The target was Neuritin-A from Xenopus laevis. Its site was a mostly helical surface with adjoining loops, and the binder was an antibody Fv.

Target sequence: TGKCDAVFKGLSDCMLTLGDKVANYPQDLEEKKNLDTICSYWDDFHVCTVTALADCQEGAADIWEKLKRQSKNLNIQGSLFELCPGS

Starting binder: VH: QITLKESGPTLVKPTQTLTLTCTFSGFSLSTSGVVISWIRQPPGKALEWLALIYSRDIKANNPSLKSRLTVTKDTSKNQVVLTMTNMDPVDTATYYCARNLHRISFAYWGQGTLVTVSS VL: DIQMTQSPSSLSTSVGDRVTITCRASQGIVDFLAWYQQKPGKAPKLLIYEASTLESGVASRFSGSGSGTDFTFTISSLQPEDVATYFCQQNLVYPLTFGQGTKLEIK

All structures and outcomes here were computed, and none was measured. Numbering runs sequentially along each chain; binder residues are marked heavy or light, and all others are the target's.

Initially, the heavy chain lay against Asp44, His46 and Val47, while the light chain reached Thr51, Gln57, Ala61 and Trp64.

The first mutant changed heavy Ser55 to Tyr and heavy Ile104 to Pro. The serine had no steady contact, while the isoleucine, in CDR-H3, packed against His46, Val47 and Val50. Carrying both, the binder was predicted to attach far less firmly. No reliable pose emerged, and neither mutation could be blamed individually.

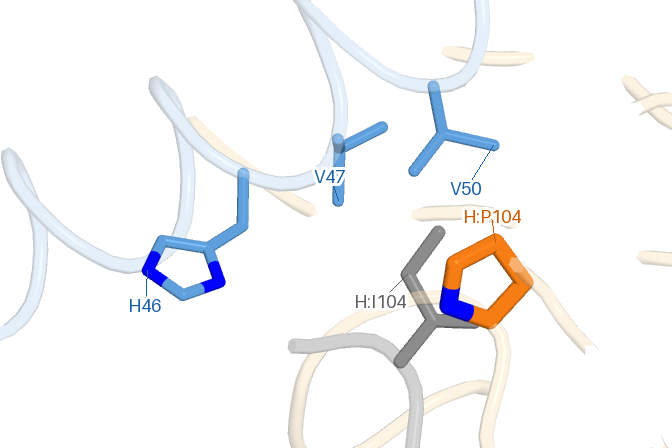
Heavy Ile104 to Pro, with the old side chain gray, the new one orange, and target His46, Val47 and Val50 blue. Here and below, any dashes link polar atoms that lie close in one sampled model; some don't hold up in repeat predictions, and the text doesn't count them.

Light Asp31 to Lys reversed a CDR-L1 charge that had no lasting contact with the target. With it, the binder likely ranked below the baseline. Its placement was uncertain, so contacts offered no explanation.

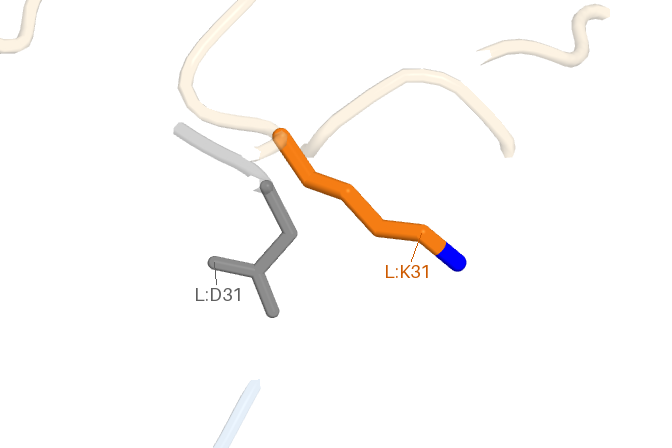
Light Asp31 to Lys, with no target residue near enough to draw.

Heavy Val35 to Trp came with light Pro95 to Thr. The valine, in CDR-H1, rested on Val47, and the proline, in CDR-L3, grazed Gln57. The pair left a binder predicted to be about equally good. The tryptophan reached Val47 and Val50, and the threonine still grazed Gln57. The pose shifted, trading heavy-chain hydrogen bonds to Asp44 for contacts with Ser40 and Asp43, so gains and losses may have cancelled.

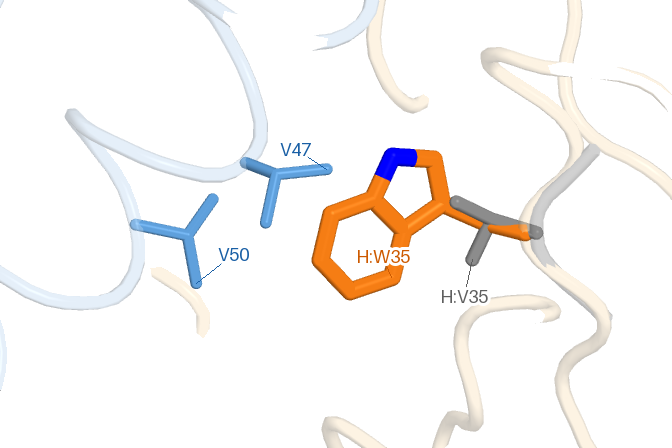
Heavy Val35 to Trp by Val47 and Val50, with the old binder laid onto the new pose.

Light Tyr94 to Ala removed a CDR-L3 side chain that lay against Val50 and Thr51 and hydrogen-bonded to the latter. Carrying it, the binder was expected to attach more firmly, and it became the baseline. The alanine kept a backbone hydrogen bond to Gln57 and formed another with the backbone of Val50, while light Val93 gained Leu53. The smaller side chain probably let the loop settle against the helix.

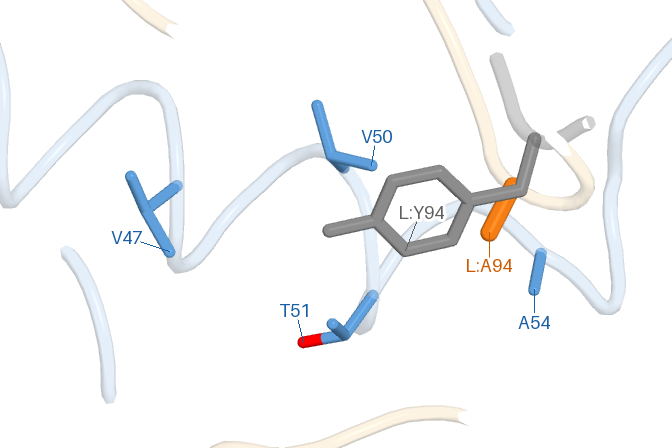
Light Tyr94 to Ala beside Val47, Val50, Thr51 and Ala54.

Light Val30 to Arg replaced a CDR-L1 residue that sat against Ala61 and Glu65. This mutant likely ranked below the baseline as a binder. The arginine met Trp64 and formed a salt bridge with Glu65, but lay close to the positive Lys68. Repulsion there, or the loss of light Leu92's contact with Trp64, may have outweighed the bridge.

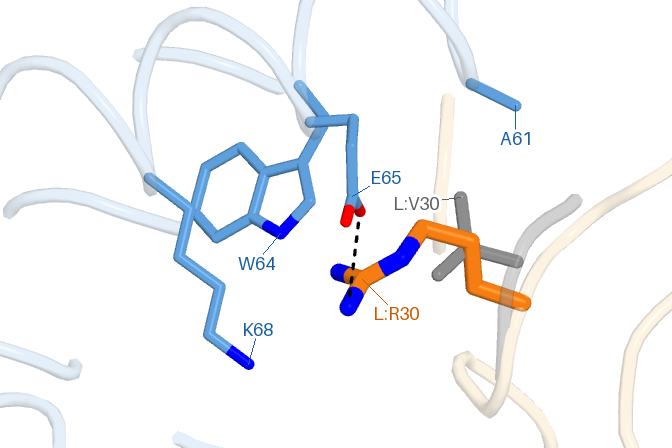
Light Val30 to Arg among Ala61, Trp64, Glu65 and Lys68.

Heavy Ile104 to Phe was paired with light Leu92 to Val. The isoleucine touched Val47 and Val50, and the leucine, in CDR-L3, covered Ala60, Ala61 and Trp64. Together the mutations left a far weaker predicted binder, with no dependable pose. Crowding one nonpolar patch or underfilling the other was plausible, but the effects were not separated.

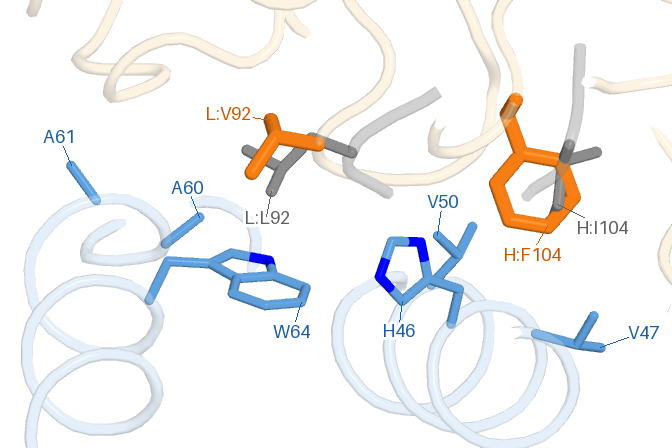
Light Leu92 to Val and heavy Ile104 to Phe, with His46, Val47, Val50, Ala60, Ala61 and Trp64.

Light Val30 to Ser put a small polar group where valine had met Ala61 and Glu65. Carrying it, the binder was predicted to hold less firmly. The serine hydrogen-bonded to Glu65, but the packing was gone. As with arginine, a polar bond seemed a poor exchange for nonpolar contact with Ala61.

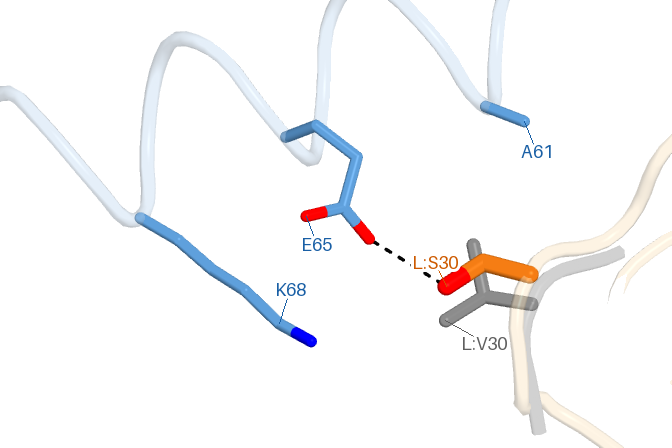
Light Val30 to Ser near Ala61, Glu65 and Lys68.

In CDR-H2, heavy Tyr54 to Asn accompanied heavy Arg56 to Asn. The tyrosine lay on Asp44 and Val47 and hydrogen-bonded to Asp44; the arginine had no steady partner. With both, the binder likely ranked above the baseline, which it replaced. Heavy Asn54 kept the Val47 contact, heavy Asn56 brushed Lys21 and Asp44, and light Val30 gained Trp64. Less bulk, or less positive charge near Lys21, may have helped, though the contacts did not settle it.

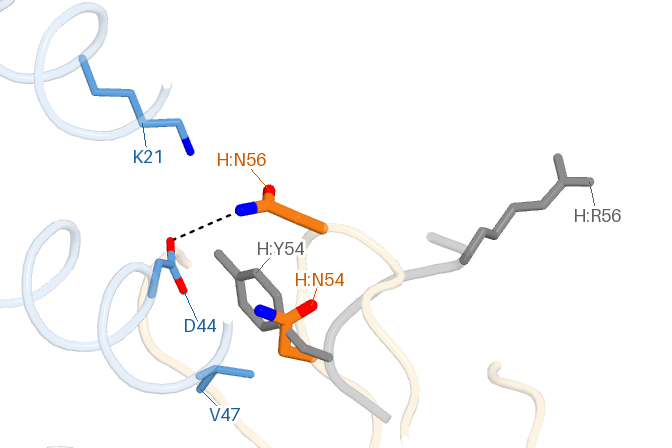
Heavy Tyr54 to Asn and heavy Arg56 to Asn, facing Lys21, Asp44 and Val47.

Heavy Val35 to Ala and heavy Asn54 to His altered residues that both touched Val47. They left the binder about as good in the prediction. The alanine scarcely reached Val47, whereas the histidine packed there and hydrogen-bonded to Asp44, perhaps compensating.

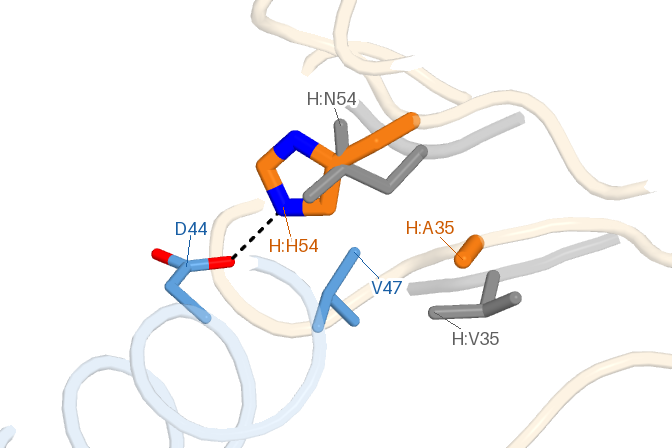
Heavy Asn54 to His and heavy Val35 to Ala, beside Asp44 and Val47.

Next came heavy Gly33 to Tyr with heavy Ile104 to Val. The glycine, in CDR-H1, hydrogen-bonded to Asp44 through its backbone, and the isoleucine contacted His46, Val47 and Val50. Carrying these, the binder was expected to attach with similar firmness. The tyrosine lay on Ser40 and Tyr41, possibly offsetting the lost Asp44 bond and the valine's failure to reach Val50.

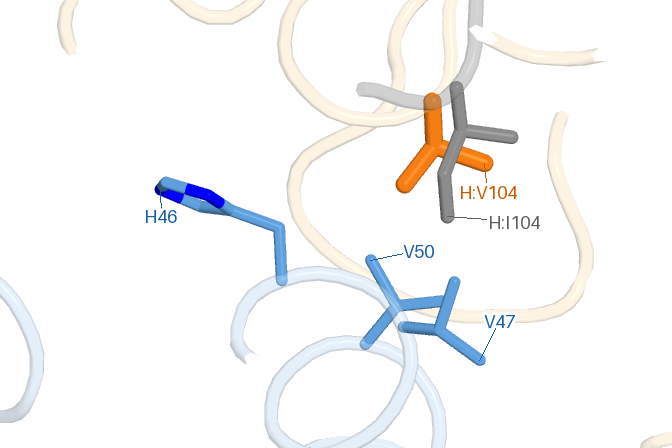
Heavy Ile104 to Val by His46, Val47 and Val50.

Heavy Thr31 to Arg was combined with heavy His102 to Tyr. The threonine had no stable contact; the histidine, in CDR-H3, touched Gly86 and hydrogen-bonded to the Ser87 backbone. With these, the binder likely ranked alongside the baseline. The arginine found no partner and the tyrosine rested on Gly86 and Ser87, suggesting that this loop accepted either ring.

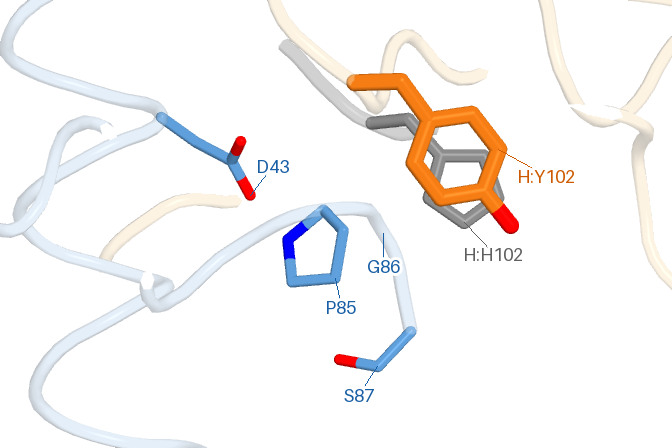
Heavy His102 to Tyr near Asp43, Pro85, Gly86 and Ser87.

Heavy Ser32 to Asn went with heavy Arg103 to Trp. The serine touched Tyr41, while the arginine lay on His46 and made a backbone hydrogen bond to Asp43. The mutations left a binder of similar computed strength. The asparagine added Ser40, and the tryptophan spread over Trp42, His46, Phe81 and Pro85. Heavy Val35 lost Val47 and light Val30 lost Trp64, which may have cancelled any benefit.

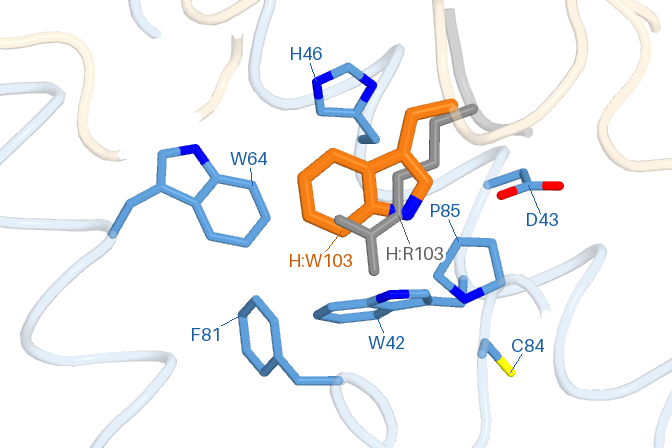
Heavy Arg103 to Trp among target residues including Trp42, His46, Phe81 and Pro85.

Another mutant joined heavy Asn56 to Asp with heavy Arg103 to Leu. The asparagine skimmed Lys21 and Asp44, and the arginine engaged Asp43 and His46. Carrying both, the binder was predicted to attach about as firmly. The leucine preserved the arginine's contacts and added Ser87. The aspartate formed a salt bridge with Lys21 but sat near the negative Asp44, so attraction and repulsion probably balanced.

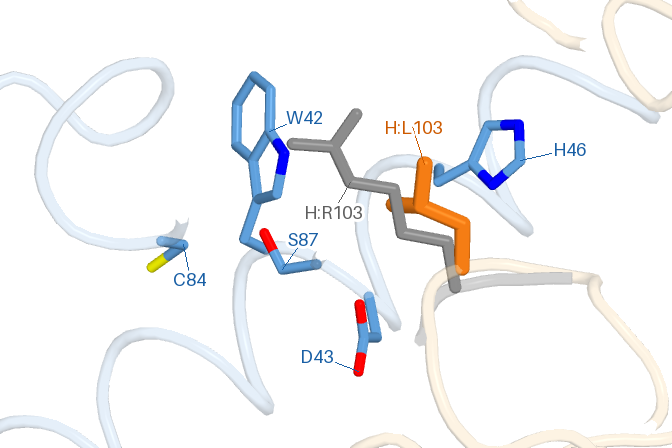
Heavy Arg103 to Leu with Trp42, Asp43, His46, Cys84 and Ser87.

Heavy Ile104 to Pro and light Asp31 to Lys were then tried together. The isoleucine covered His46, Val47 and Val50, and the aspartate still lacked a steady contact. With this pair, the binder likely ranked slightly above the baseline, and both were carried forward. The proline kept only Val47 and the lysine had no regular partner, but heavy His102 gained a hydrogen bond to Asp43 and contact with Pro85. Proline may have set CDR-H3 in a useful shape. Both mutations had appeared in poorer mutants of the starting design, so their effects seemed to depend on the surrounding sequence.

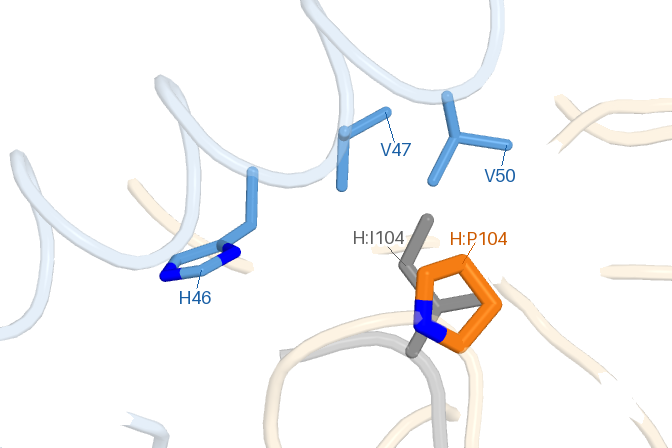
Heavy Ile104 to Pro beside His46, Val47 and Val50.

Heavy Ser32 to Thr came with heavy Pro104 to Val. The serine sat against Ser40 and Tyr41, and the proline against Val47. The mutations left a weaker predicted binder. Both new residues kept those contacts, but heavy His102 lost Pro85 and its bond to Asp43, and heavy Arg103 lost its bond to His46. This fitted a role for proline in positioning its neighbours, without isolating it.

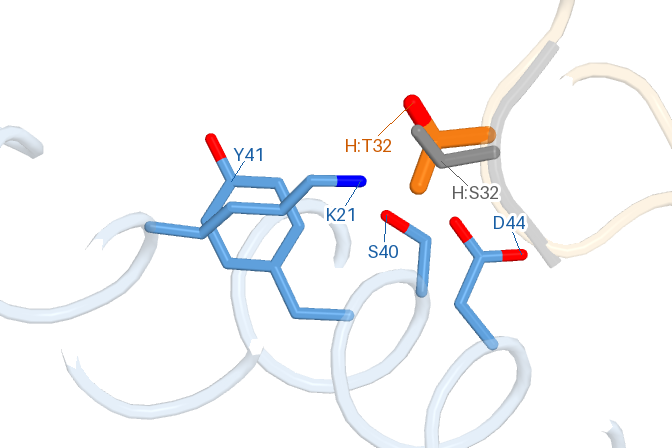
Heavy Ser32 to Thr near Lys21, Ser40, Tyr41 and Asp44.

Heavy Asn56 to Phe enlarged a residue in glancing contact with Lys21 and Asp44. Carrying it, the binder was expected to hold with roughly equal firmness. The ring packed against both, but such charged neighbours probably offered little reward for a nonpolar group.

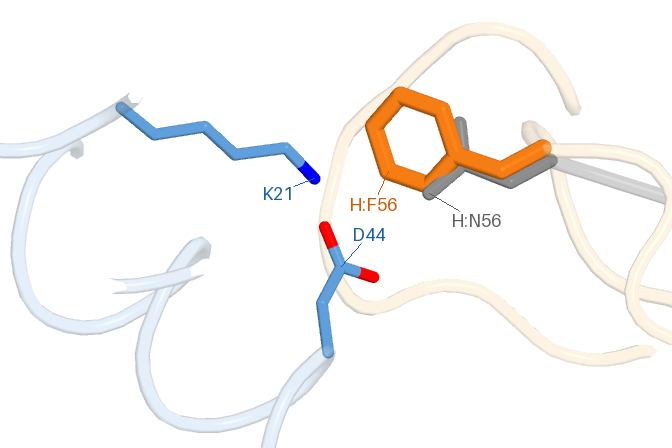
Heavy Asn56 to Phe beside Lys21 and Asp44.

Heavy Gly33 to Tyr was paired with light Asn91 to Phe. The glycine's backbone bonded to Asp44, and the asparagine, in CDR-L3, just reached Val50. With both, the binder likely ranked far below the baseline. The tyrosine contacted Ser40, Asp43 and Asp44 and the phenylalanine met His46, while heavy Ser32 lost Ser40 and Tyr41 and heavy His102 lost Pro85. The added bulk may have displaced these loops. The tyrosine had been tolerated earlier, which cast suspicion on the phenylalanine or the combination, although the baseline had also changed.

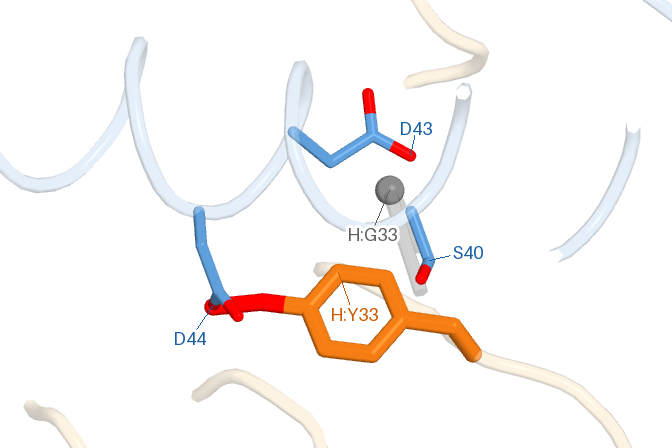
Heavy Gly33 to Tyr by Ser40, Asp43 and Asp44, with the old binder laid onto the new pose.

The best design carried heavy Tyr54 to Asn, heavy Arg56 to Asn, heavy Ile104 to Pro, light Asp31 to Lys and light Tyr94 to Ala. It ranked far above the start, and its interface was predicted with moderate confidence.

Final binder: VH: QITLKESGPTLVKPTQTLTLTCTFSGFSLSTSGVVISWIRQPPGKALEWLALINSNDIKANNPSLKSRLTVTKDTSKNQVVLTMTNMDPVDTATYYCARNLHRPSFAYWGQGTLVTVSS VL: DIQMTQSPSSLSTSVGDRVTITCRASQGIVKFLAWYQQKPGKAPKLLIYEASTLESGVASRFSGSGSGTDFTFTISSLQPEDVATYFCQQNLVAPLTFGQGTKLEIK

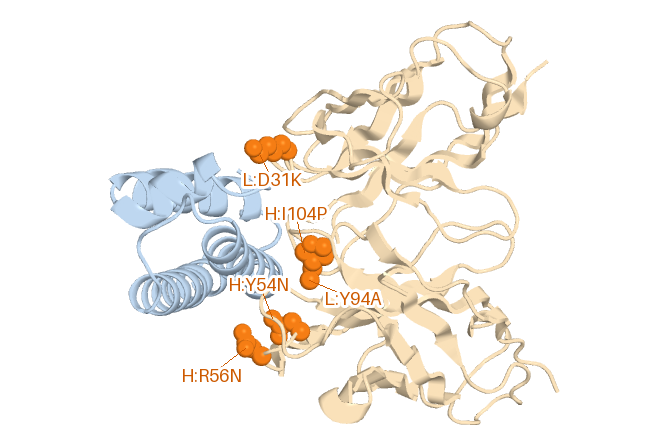
The final complex, with the target pale blue, the binder pale orange and side chains that differ from the start as orange spheres.

Overall, the predictions favored compact side chains against this target's helices. The clearest case was alanine at light 94, whose backbone bonded to Val50 and Gln57. Nonpolar light Val30, light Phe32 and light Leu92 covered the patch of Ala60, Ala61 and Trp64, and light Val93 covered Leu53 and Ala54. Heavy Ser32 and heavy Gly33 met Ser40, Tyr41 and Asp44, heavy Val35 and heavy Pro104 rested on Val47, and heavy His102 and heavy Arg103 hydrogen-bonded to Asp43 and His46, respectively. Asparagines at heavy 54 and 56 were favored as a pair, and the proline only slightly and in company with light Lys31.

The predictions disfavored serine or arginine at light 30, and the combinations placing an aromatic ring at heavy 55, heavy 104 or light 91. Mutants with larger rings at heavy 35, 56, 102 or 103 only matched the baseline, so added bulk was not enough to improve predicted binding.